# Designing a minibinder against a DUF3806 domain-containing protein

The target is a DUF3806 domain-containing protein from Coprobacillaceae.

Target sequence: MFFKKKKRNLVDDLELASKWVAKALNSSNYQADYSVESLKEIDRFFKEENKPDGILSKNVGQILFSLGAYVGDVFIKEFGGKWVTDDGKDAEVNVQVVLDNGISFLPVVSCMKVYQASEESNLYTLYLAIKQAAGE

Starting binder sequence: MKRVSLLFLMYMDELMEYGDDFMEAFWDRVMERVKGKDLTEEEYEKVMDETLEELQKEYEALE

Co-folded model of the target and the binder:
């Protein structure tokens, strides 16, 4: 095996983070299979691990970025679309999904809202809202 | 079984500096070392720390 540090851009980081958070989740009693139903698994992960002795507090920034990458990939798979990034300040927080239906959102910010918010904010509800908007 | 895989998330930012091949090697080596064992979280973290140090040294040897 050849180990050489690779130079990566933000789109490559999104791909890598999504792959590996999904692999960790799938190995840990979550079903992170990129289905829209798996958004309920991510919502469950937040409920179970967002506490003082939970894993989220151990590396919150990276975990939220990685979950954002996963969530964005779920929506791109469901609706079609692409990542849009920029190279400004806070570029990782501001990674954007632009869906083929014209709707766009910031999946890392969506995960931050779930992390910070009460039970009123979750990822499956976001999916239902976007699905409804797309069907009109 | 297993919450040990969630501990991987504590290492992701450092692992991502090296790229996918390094992360695969890290994952595979950790999983082989813990296979069939009933370790505490602290024991799993030790395996991960040791495995990371080993792979980092192997990476440096390629310099």
């Amino acid at each position: 095996m050849f180990f050489k540090k690779k130079k990566r851009n933000l789109v490559d980081d999104l791909e890598l983070a999504s792959k590996w958070v999904a692999k960790a989740l799938n190995s840990s009693n979550y079903q992170a299979d990129y289905s829209v139903e798996s958004l309920k698994e991510i919502d469950r992960f937040f409920k179970e691990e967002n506490k003082p002795d939970g894993i989220l507090s151990k590396n919150v920034g990276q975990i939220l970025f990685s979950l954002g990458a996963y969530v964005g990939d779920v929506f791109i798979k469901e609706f079609g679309g692409k990542w849009v990034t920029d190279d400004g300040k806070d570029a990782e927080v501001n990674v954007q999904v632009v869906l083929d239906n014209g709707i766009s959102f910031l999946p890392v910010v969506s995960c931050m809202k779930v992390y910070q918010a009460s039970e009123e904010s979750n990822l499956y509800t976001l999916y239902l809202a976007i699905k409804q908007a797309a069907g009109e | 079984m297993k919450r040990v895989s969630l501990l991987f998330l504590m290492y992701m930012d450092e692992l991502m500096e090296y790229g996918d091949d390094f992360m695969e090697a890290f994952w595979d080596r950790v999983m082989e070392r813990v296979k069939g064992k009933d370790l505490t979280e602290e024991e799993y973290e030790k395996v991960m720390d040791e495995t990371l140090e080993e792979l980092q040294k192997e990476y440096e040897a390629l310099e």

All structures and mutation effects described here are inferred from computational predictions, not measured.

## 1. M16D and A25T

Assessment of M16D with A25T places predicted binding far below that of the starting design, which remains the incumbent. Binder Met16 lies against target Asp13, Leu16 and Ala17, whereas aspartate keeps only the backbone hydrogen bond to target Arg8. Binder Thr25 also loses alanine's contact with target Phe3. A short carboxylate is probably a poor cover for a partly nonpolar patch that already holds an acid, although either mutation could contribute.

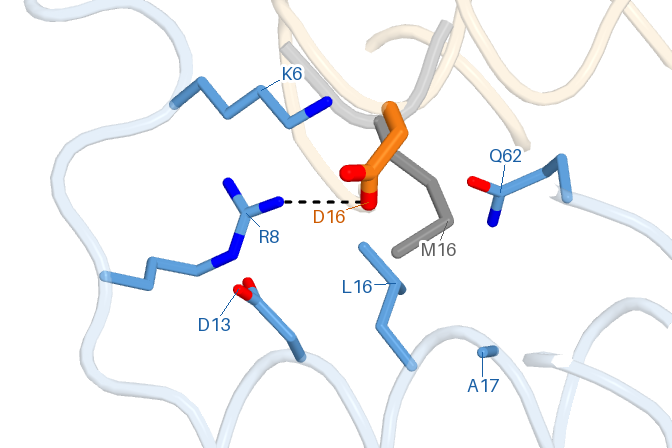
M16D near target Arg8, Asp13, Leu16 and Ala17, with the old side chain gray, the new one orange and target residues blue. Dashes in these pictures mark polar contacts in a single prediction; a bond that most other predictions lack is treated as absent in the text.

## 2. L9M, M10Q, M23D and L62W

On introducing L9M, M10Q, M23D and L62W, predicted binding goes down, and the incumbent stays. Binder Met9 keeps leucine's partners and adds target Leu25 and Ile55. However, binder Gln10 gives up target Ile55 and a backbone hydrogen bond to Asn59, binder Asp23 loses target Leu16, and binder Trp62 leaves target Phe2. These losses, mostly of nonpolar packing, may outweigh methionine's longer reach.

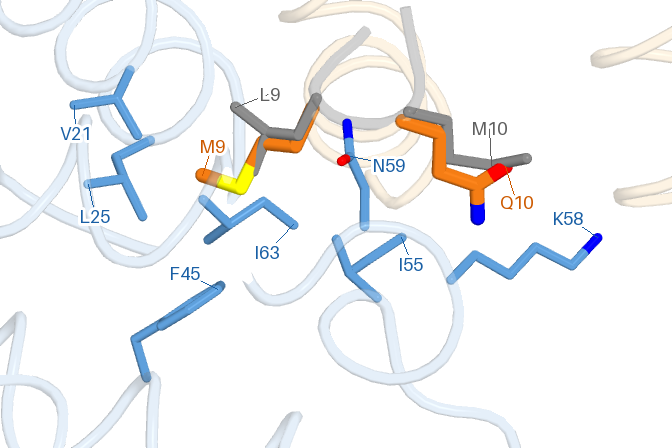
L9M and M10Q with target Val21, Leu25, Phe45, Ile55, Lys58, Asn59 and Ile63.

## 3. K2D, L6F, Y18F and L62F

With K2D, L6F, Y18F and L62F, modelled binding weakens sharply, and none is kept. Binder Phe6 reaches target Tyr30 but lacks leucine's backbone hydrogen bond to target Ser28, a residue that binder Asp2 still engages. Binder Phe18 and Phe62 have no lasting partners, where their predecessors touch the target's N-terminal segment. A looser hold on that segment or the extra bulk at position 6 could be responsible.

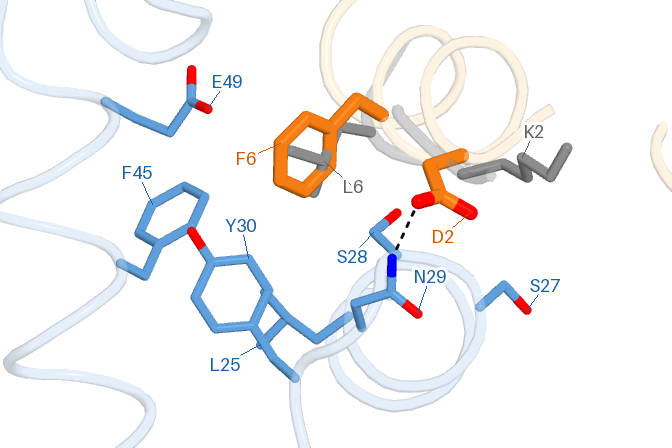
L6F and K2D with target Ser28, Tyr30, Phe45 and Glu49.

## 4. L9F and M23I

For the L9F and M23I variant, we expect weaker binding than the incumbent's, so it is set aside. Binder Phe9 adds target Leu25 and Ile55, and binder Ile23 retains target Leu16 and Trp20. Elsewhere, binder Met10 loses its backbone hydrogen bond to target Asn59, and binder Glu24 its salt bridge to target Lys19. The new shapes may shift the helices: touching more of a pocket need not mean fitting it better.

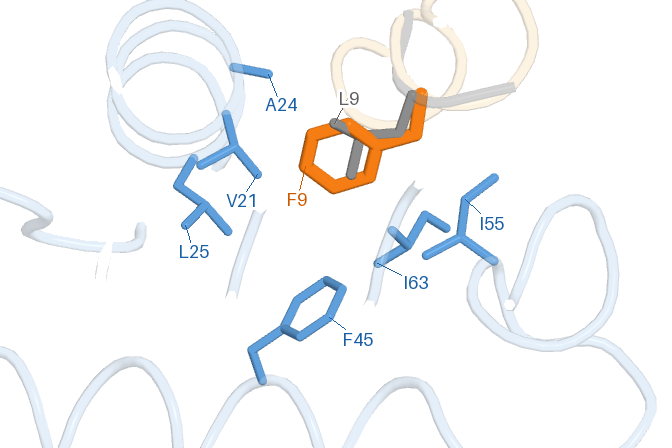
L9F among target Val21, Ala24, Leu25, Phe45, Ile55 and Ile63.

## 5. R3N, S5N, Y18D and E24M

Prediction places the combination of R3N, S5N, Y18D and E24M far below the incumbent, which stands. The mutations remove the charges behind two salt bridges, from binder Arg3 to target Glu49 and from binder Glu24 to target Lys19. The variant cannot be placed reliably on the target, so its contacts offer no explanation.

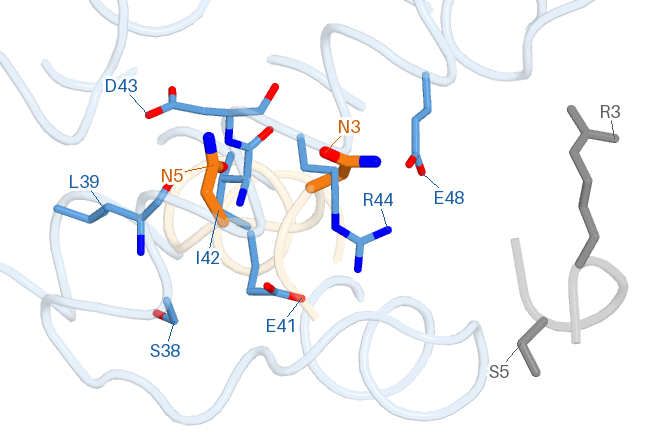
R3N and S5N overlaid on the incumbent's pose, with target Glu41, Ile42, Asp43, Arg44 and Glu48.

## 6. S5A and E63Q

After S5A and E63Q, predicted binding goes up, and this variant becomes the incumbent. Binder Ala5 rests on target Ser27 as serine does, while binder Gln63 finds a contact with target Phe3 that glutamate lacks. Alanine favors a helix more than serine, and a neutral amide may sit more easily beside an aromatic ring than a carboxylate. Either effect could explain the gain, which comes despite binder Lys2 and Leu6 losing their backbone hydrogen bonds to target Ser28.

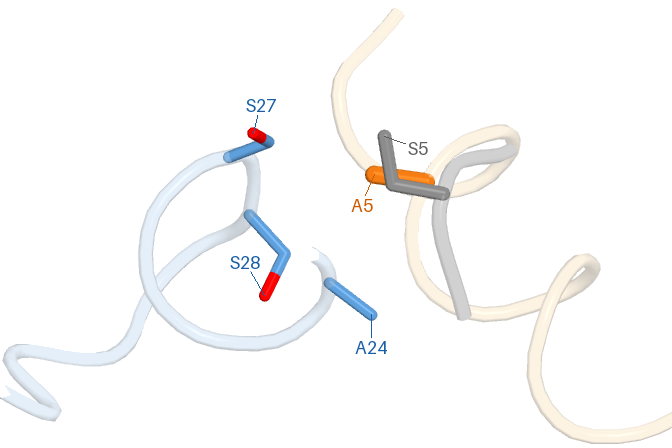
S5A beside target Ala24, Ser27 and Ser28.

## 7. D13G and E24Q

With D13G and E24Q, computed binding holds about steady, and the incumbent is retained. Binder Gly13 loses aspartate's hydrogen bond to target Asn59 and only grazes target Gln62. Binder Gln24 stays against target Trp20 but cannot form the incumbent's salt bridges to target Lys19 and Lys23. These polar links seem dispensable, perhaps because water competes for them, or because new packing by binder Leu6 and Met12 compensates.

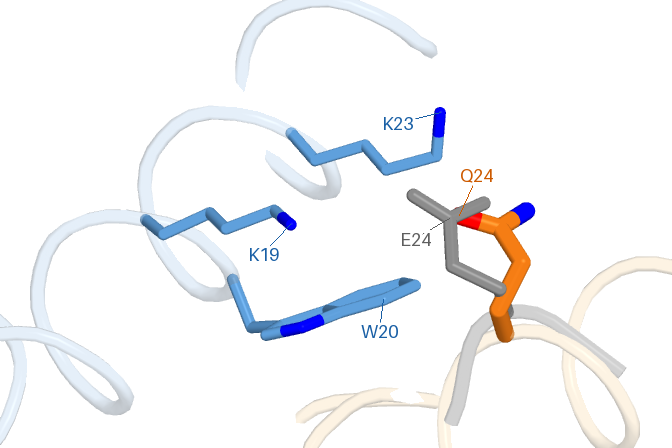
E24Q with target Lys19, Trp20 and Lys23.

## 8. M12H, Y18V, G19E and Q63F

For the variant carrying M12H, Y18V, G19E and Q63F, we expect much weaker binding, and it is dropped. Binder Met12 covers target Ala17 and Trp20, whereas histidine turns to target Gln62 and hydrogen-bonds to Ser66. The other new residues all touch the target's N-terminal segment, but binder Leu9 loses target Phe45 and binder Met16 loses target Ala17. Peripheral gains apparently do not repay the loss of central hydrophobic packing.

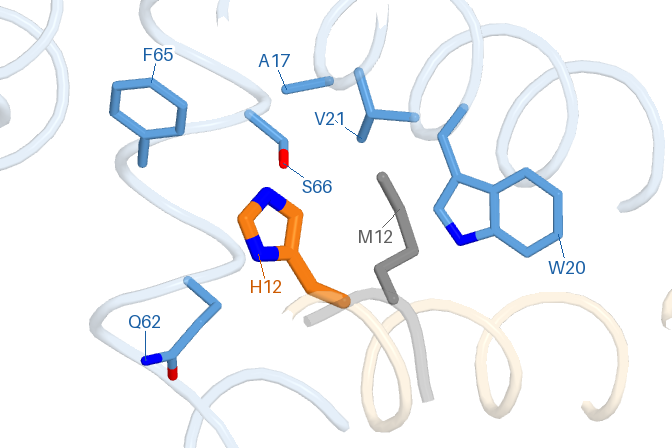
M12H with target Ala17, Trp20, Gln62 and Ser66.

## 9. K2L, L6I, G19E and M23V

Modelling of K2L, L6I, G19E and M23V puts the variant far below the incumbent, which stays. Binder Leu2 and Ile6 both leave target Ser28, with the isoleucine settling on target Phe45 and Ile55. Binder Glu19 meets target Phe3, while the short binder Val23 no longer reaches target Leu16. Binder Leu9 again loses target Phe45, suggesting that the first helix sits less well, though no single mutation can be blamed.

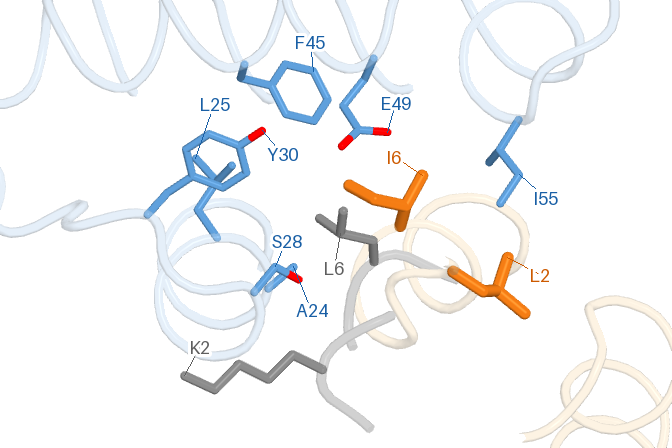
L6I and K2L with target Ser28, Tyr30, Phe45 and Ile55.

## 10. R3H, A5I, L6I and Y18N

Under R3H, A5I, L6I and Y18N, predicted binding falls steeply, and the set is discarded. No dependable arrangement of the complex emerges, so any reason is conjecture. At binder position 3, histidine is shorter than arginine and mostly neutral, making it a doubtful partner for target Glu49. Two adjacent beta-branched isoleucines may also strain the binder's first helix.

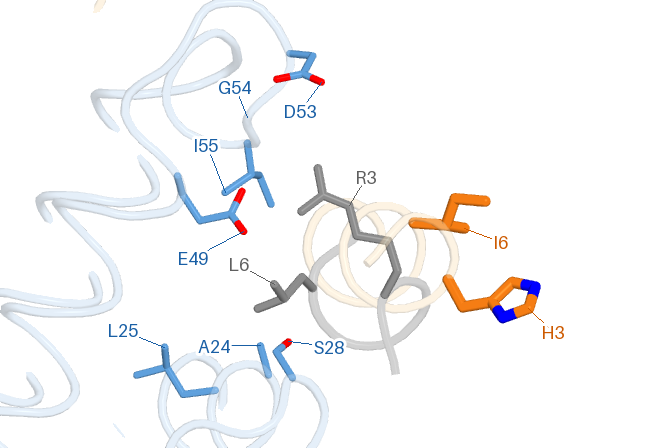
R3H and L6I with target Ser28, Glu49, Asp53 and Ile55.

## 11. Y18F and E60D

With Y18F and E60D, predicted binding is essentially unchanged, and the incumbent remains. Neither original residue has a persistent target partner; afterwards, binder Phe18 merely brushes target Lys4 and binder Asp60 stays clear. This tolerance suggests that Y18F alone does not account for the decline in step 3.

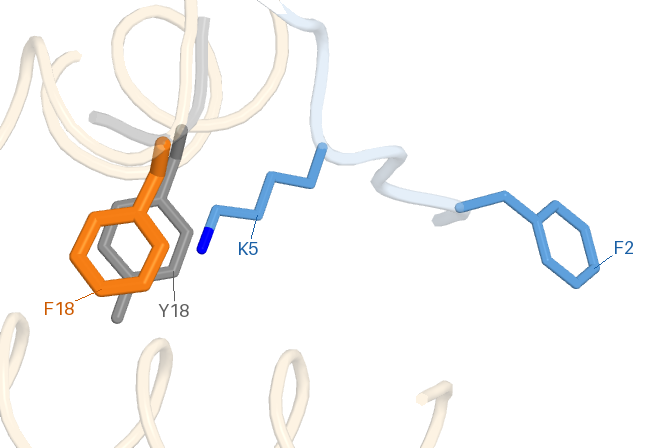
Y18F with target Phe2 and Lys5.

## 12. A5Y and E24W

The A5Y and E24W variant is expected to bind more weakly than the incumbent and is not adopted. Binder Tyr5 still contacts only target Ser27. Binder Trp24 lies against target Lys19, Trp20 and Lys23 without glutamate's salt bridges, and nearby binder Asp20 loses both its salt bridge to target Lys19 and its hydrogen bond to target Trp20. Since step 7 tolerates a neutral residue at position 24, added bulk at either site is a likelier cause than the missing charge.

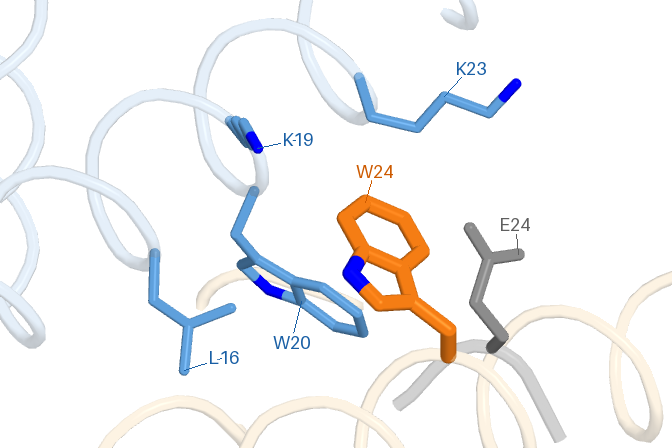
E24W with target Leu16, Lys19, Trp20 and Lys23.

## 13. Y18D and Q63K

Computation ranks Y18D with Q63K far below the incumbent, so neither is carried forward. In the incumbent, binder Gln63 touches target Phe3 and binder Tyr18 has no stable target contact. The variant's position is too uncertain for contacts to explain the loss. The same uncertainty accompanies aspartate or asparagine at position 18 in steps 5 and 10, hinting that the aromatic ring supports the binder's own fold.

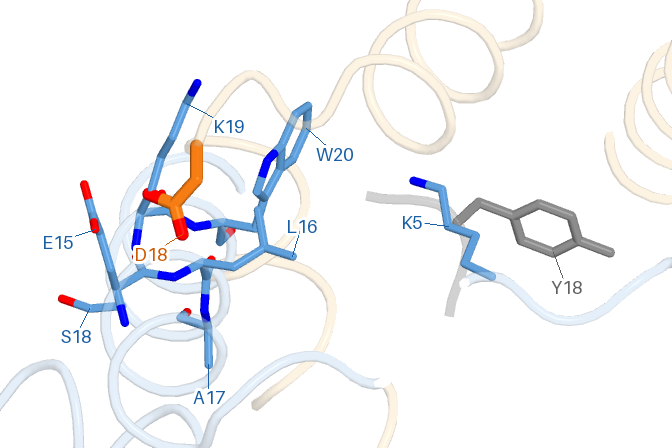
Y18D overlaid on the incumbent's pose, with target Lys5, Glu15, Leu16, Lys19 and Trp20.

## 14. M10N, V30T, E60D and L62E

Following M10N, V30T, E60D and L62E, predicted binding rises, and all four pass into the new incumbent. Binder Asn10 trades methionine's packing on target Ile55 for hydrogen bonds to the backbone of target Ile55 and Lys58, keeping the backbone bond to Asn59. A short amide suits a loop with available peptide groups. Binder Arg3 and Leu6 now touch target Ile55, and Leu6 also reaches target Tyr30, although binder Asp13 loses its hydrogen bond to target Asn59. The other mutated residues make little or no target contact, so M10N is the most plausible contributor, but it is not tested alone.

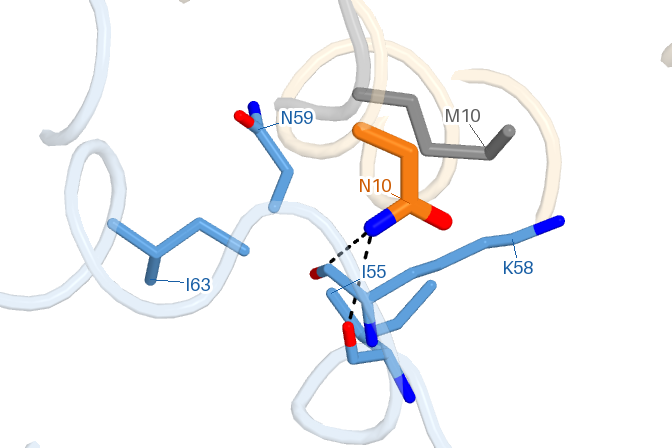
M10N with target Ile55, Lys58, Asn59 and Ile63.

## 15. A5L and D13Q

With A5L and D13Q, modelled binding weakens, and the incumbent holds. Binder Leu5 and Gln13 keep their predecessors' partners, target Ser27 and Gln62. Some contacts form nearby, but binder Arg3 and Asn10 lose their links to target Ile55, and binder Leu9 loses its backbone hydrogen bond to target Asn59. The larger side chains may tilt the first helix against this loop.

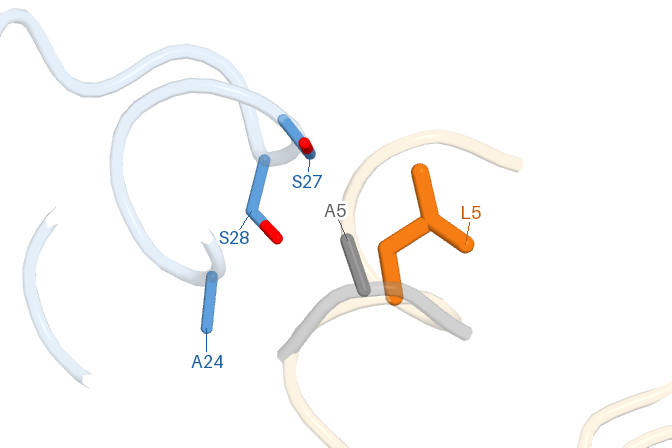
A5L beside target Ala24, Ser27 and Ser28.

## 16. L6R, M12A, E17S and E24A

For L6R, M12A, E17S and E24A together, we expect far weaker binding, leaving the incumbent in place. Binder Arg6 forms a salt bridge with target Glu49 but abandons leucine's packing on target Tyr30 and Ile55. Binder Ala12 no longer covers target Ala17 and Trp20, binder Ala24 loses all of glutamate's contacts, and position 17 remains marginal. The new ion pair seems a poor exchange for so much nonpolar contact.

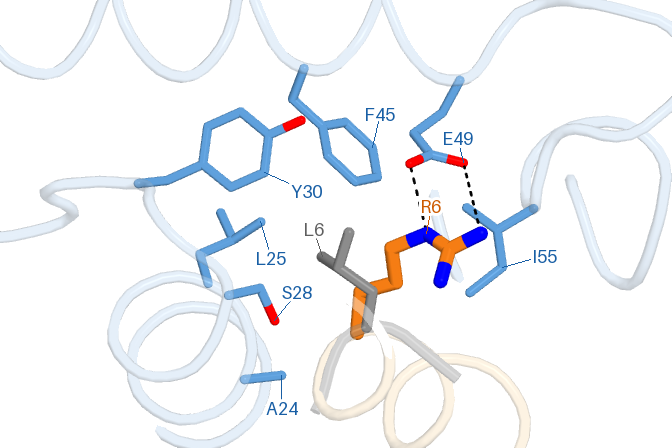
L6R with target Ser28, Tyr30, Phe45, Glu49 and Ile55.

## The resulting design

The best design is that of step 14, predicted to bind far better than the start. It carries S5A, M10N, V30T, E60D, L62E and E63Q.

Final binder sequence: MKRVALLFLNYMDELMEYGDDFMEAFWDRTMERVKGKDLTEEEYEKVMDETLEELQKEYDAEQ

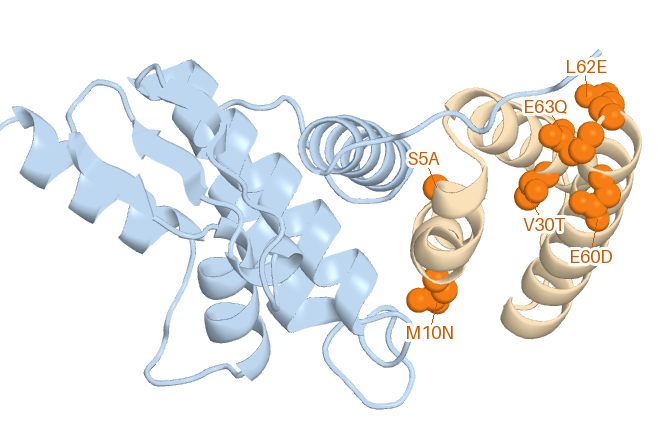
The whole final complex, with the target pale blue, the binder pale orange and side chains that differ from the start as orange spheres.

## What the target wants from a binder

Because every step combines mutations, preferences at single positions are inferences. The predictions favor a hydrophobic center built largely from medium-sized side chains. Binder Leu9 occupies the pocket formed by target Val21, Ala24, Phe45, Ile55 and Ile63, with binder Leu6 alongside. Binder Phe8, Met12, Met23 and Trp27 surround target Trp20, though the two aromatics are never varied, and binder Met16 covers target Leu16 and Ala17.

Around this center, the predictions favor a small residue at binder position 5, facing target Ser27, and asparagine at position 10 to hydrogen-bond with the target's loop backbone. Complementary charges line the rim: binder Arg3 pairs with target Glu49, binder Asp20 and Glu24 with target Lys19, and binder Glu45 with target Lys58. The charge on Glu24, which also meets target Lys23, appears optional.

The predictions disfavor variants that shorten the binder's central methionines or make them polar, replace Leu6, Leu9 or Arg3, enlarge position 5, or remove the aromatic ring at position 18. Extra contacts at the edge do not appear to make up for disturbed packing at the center.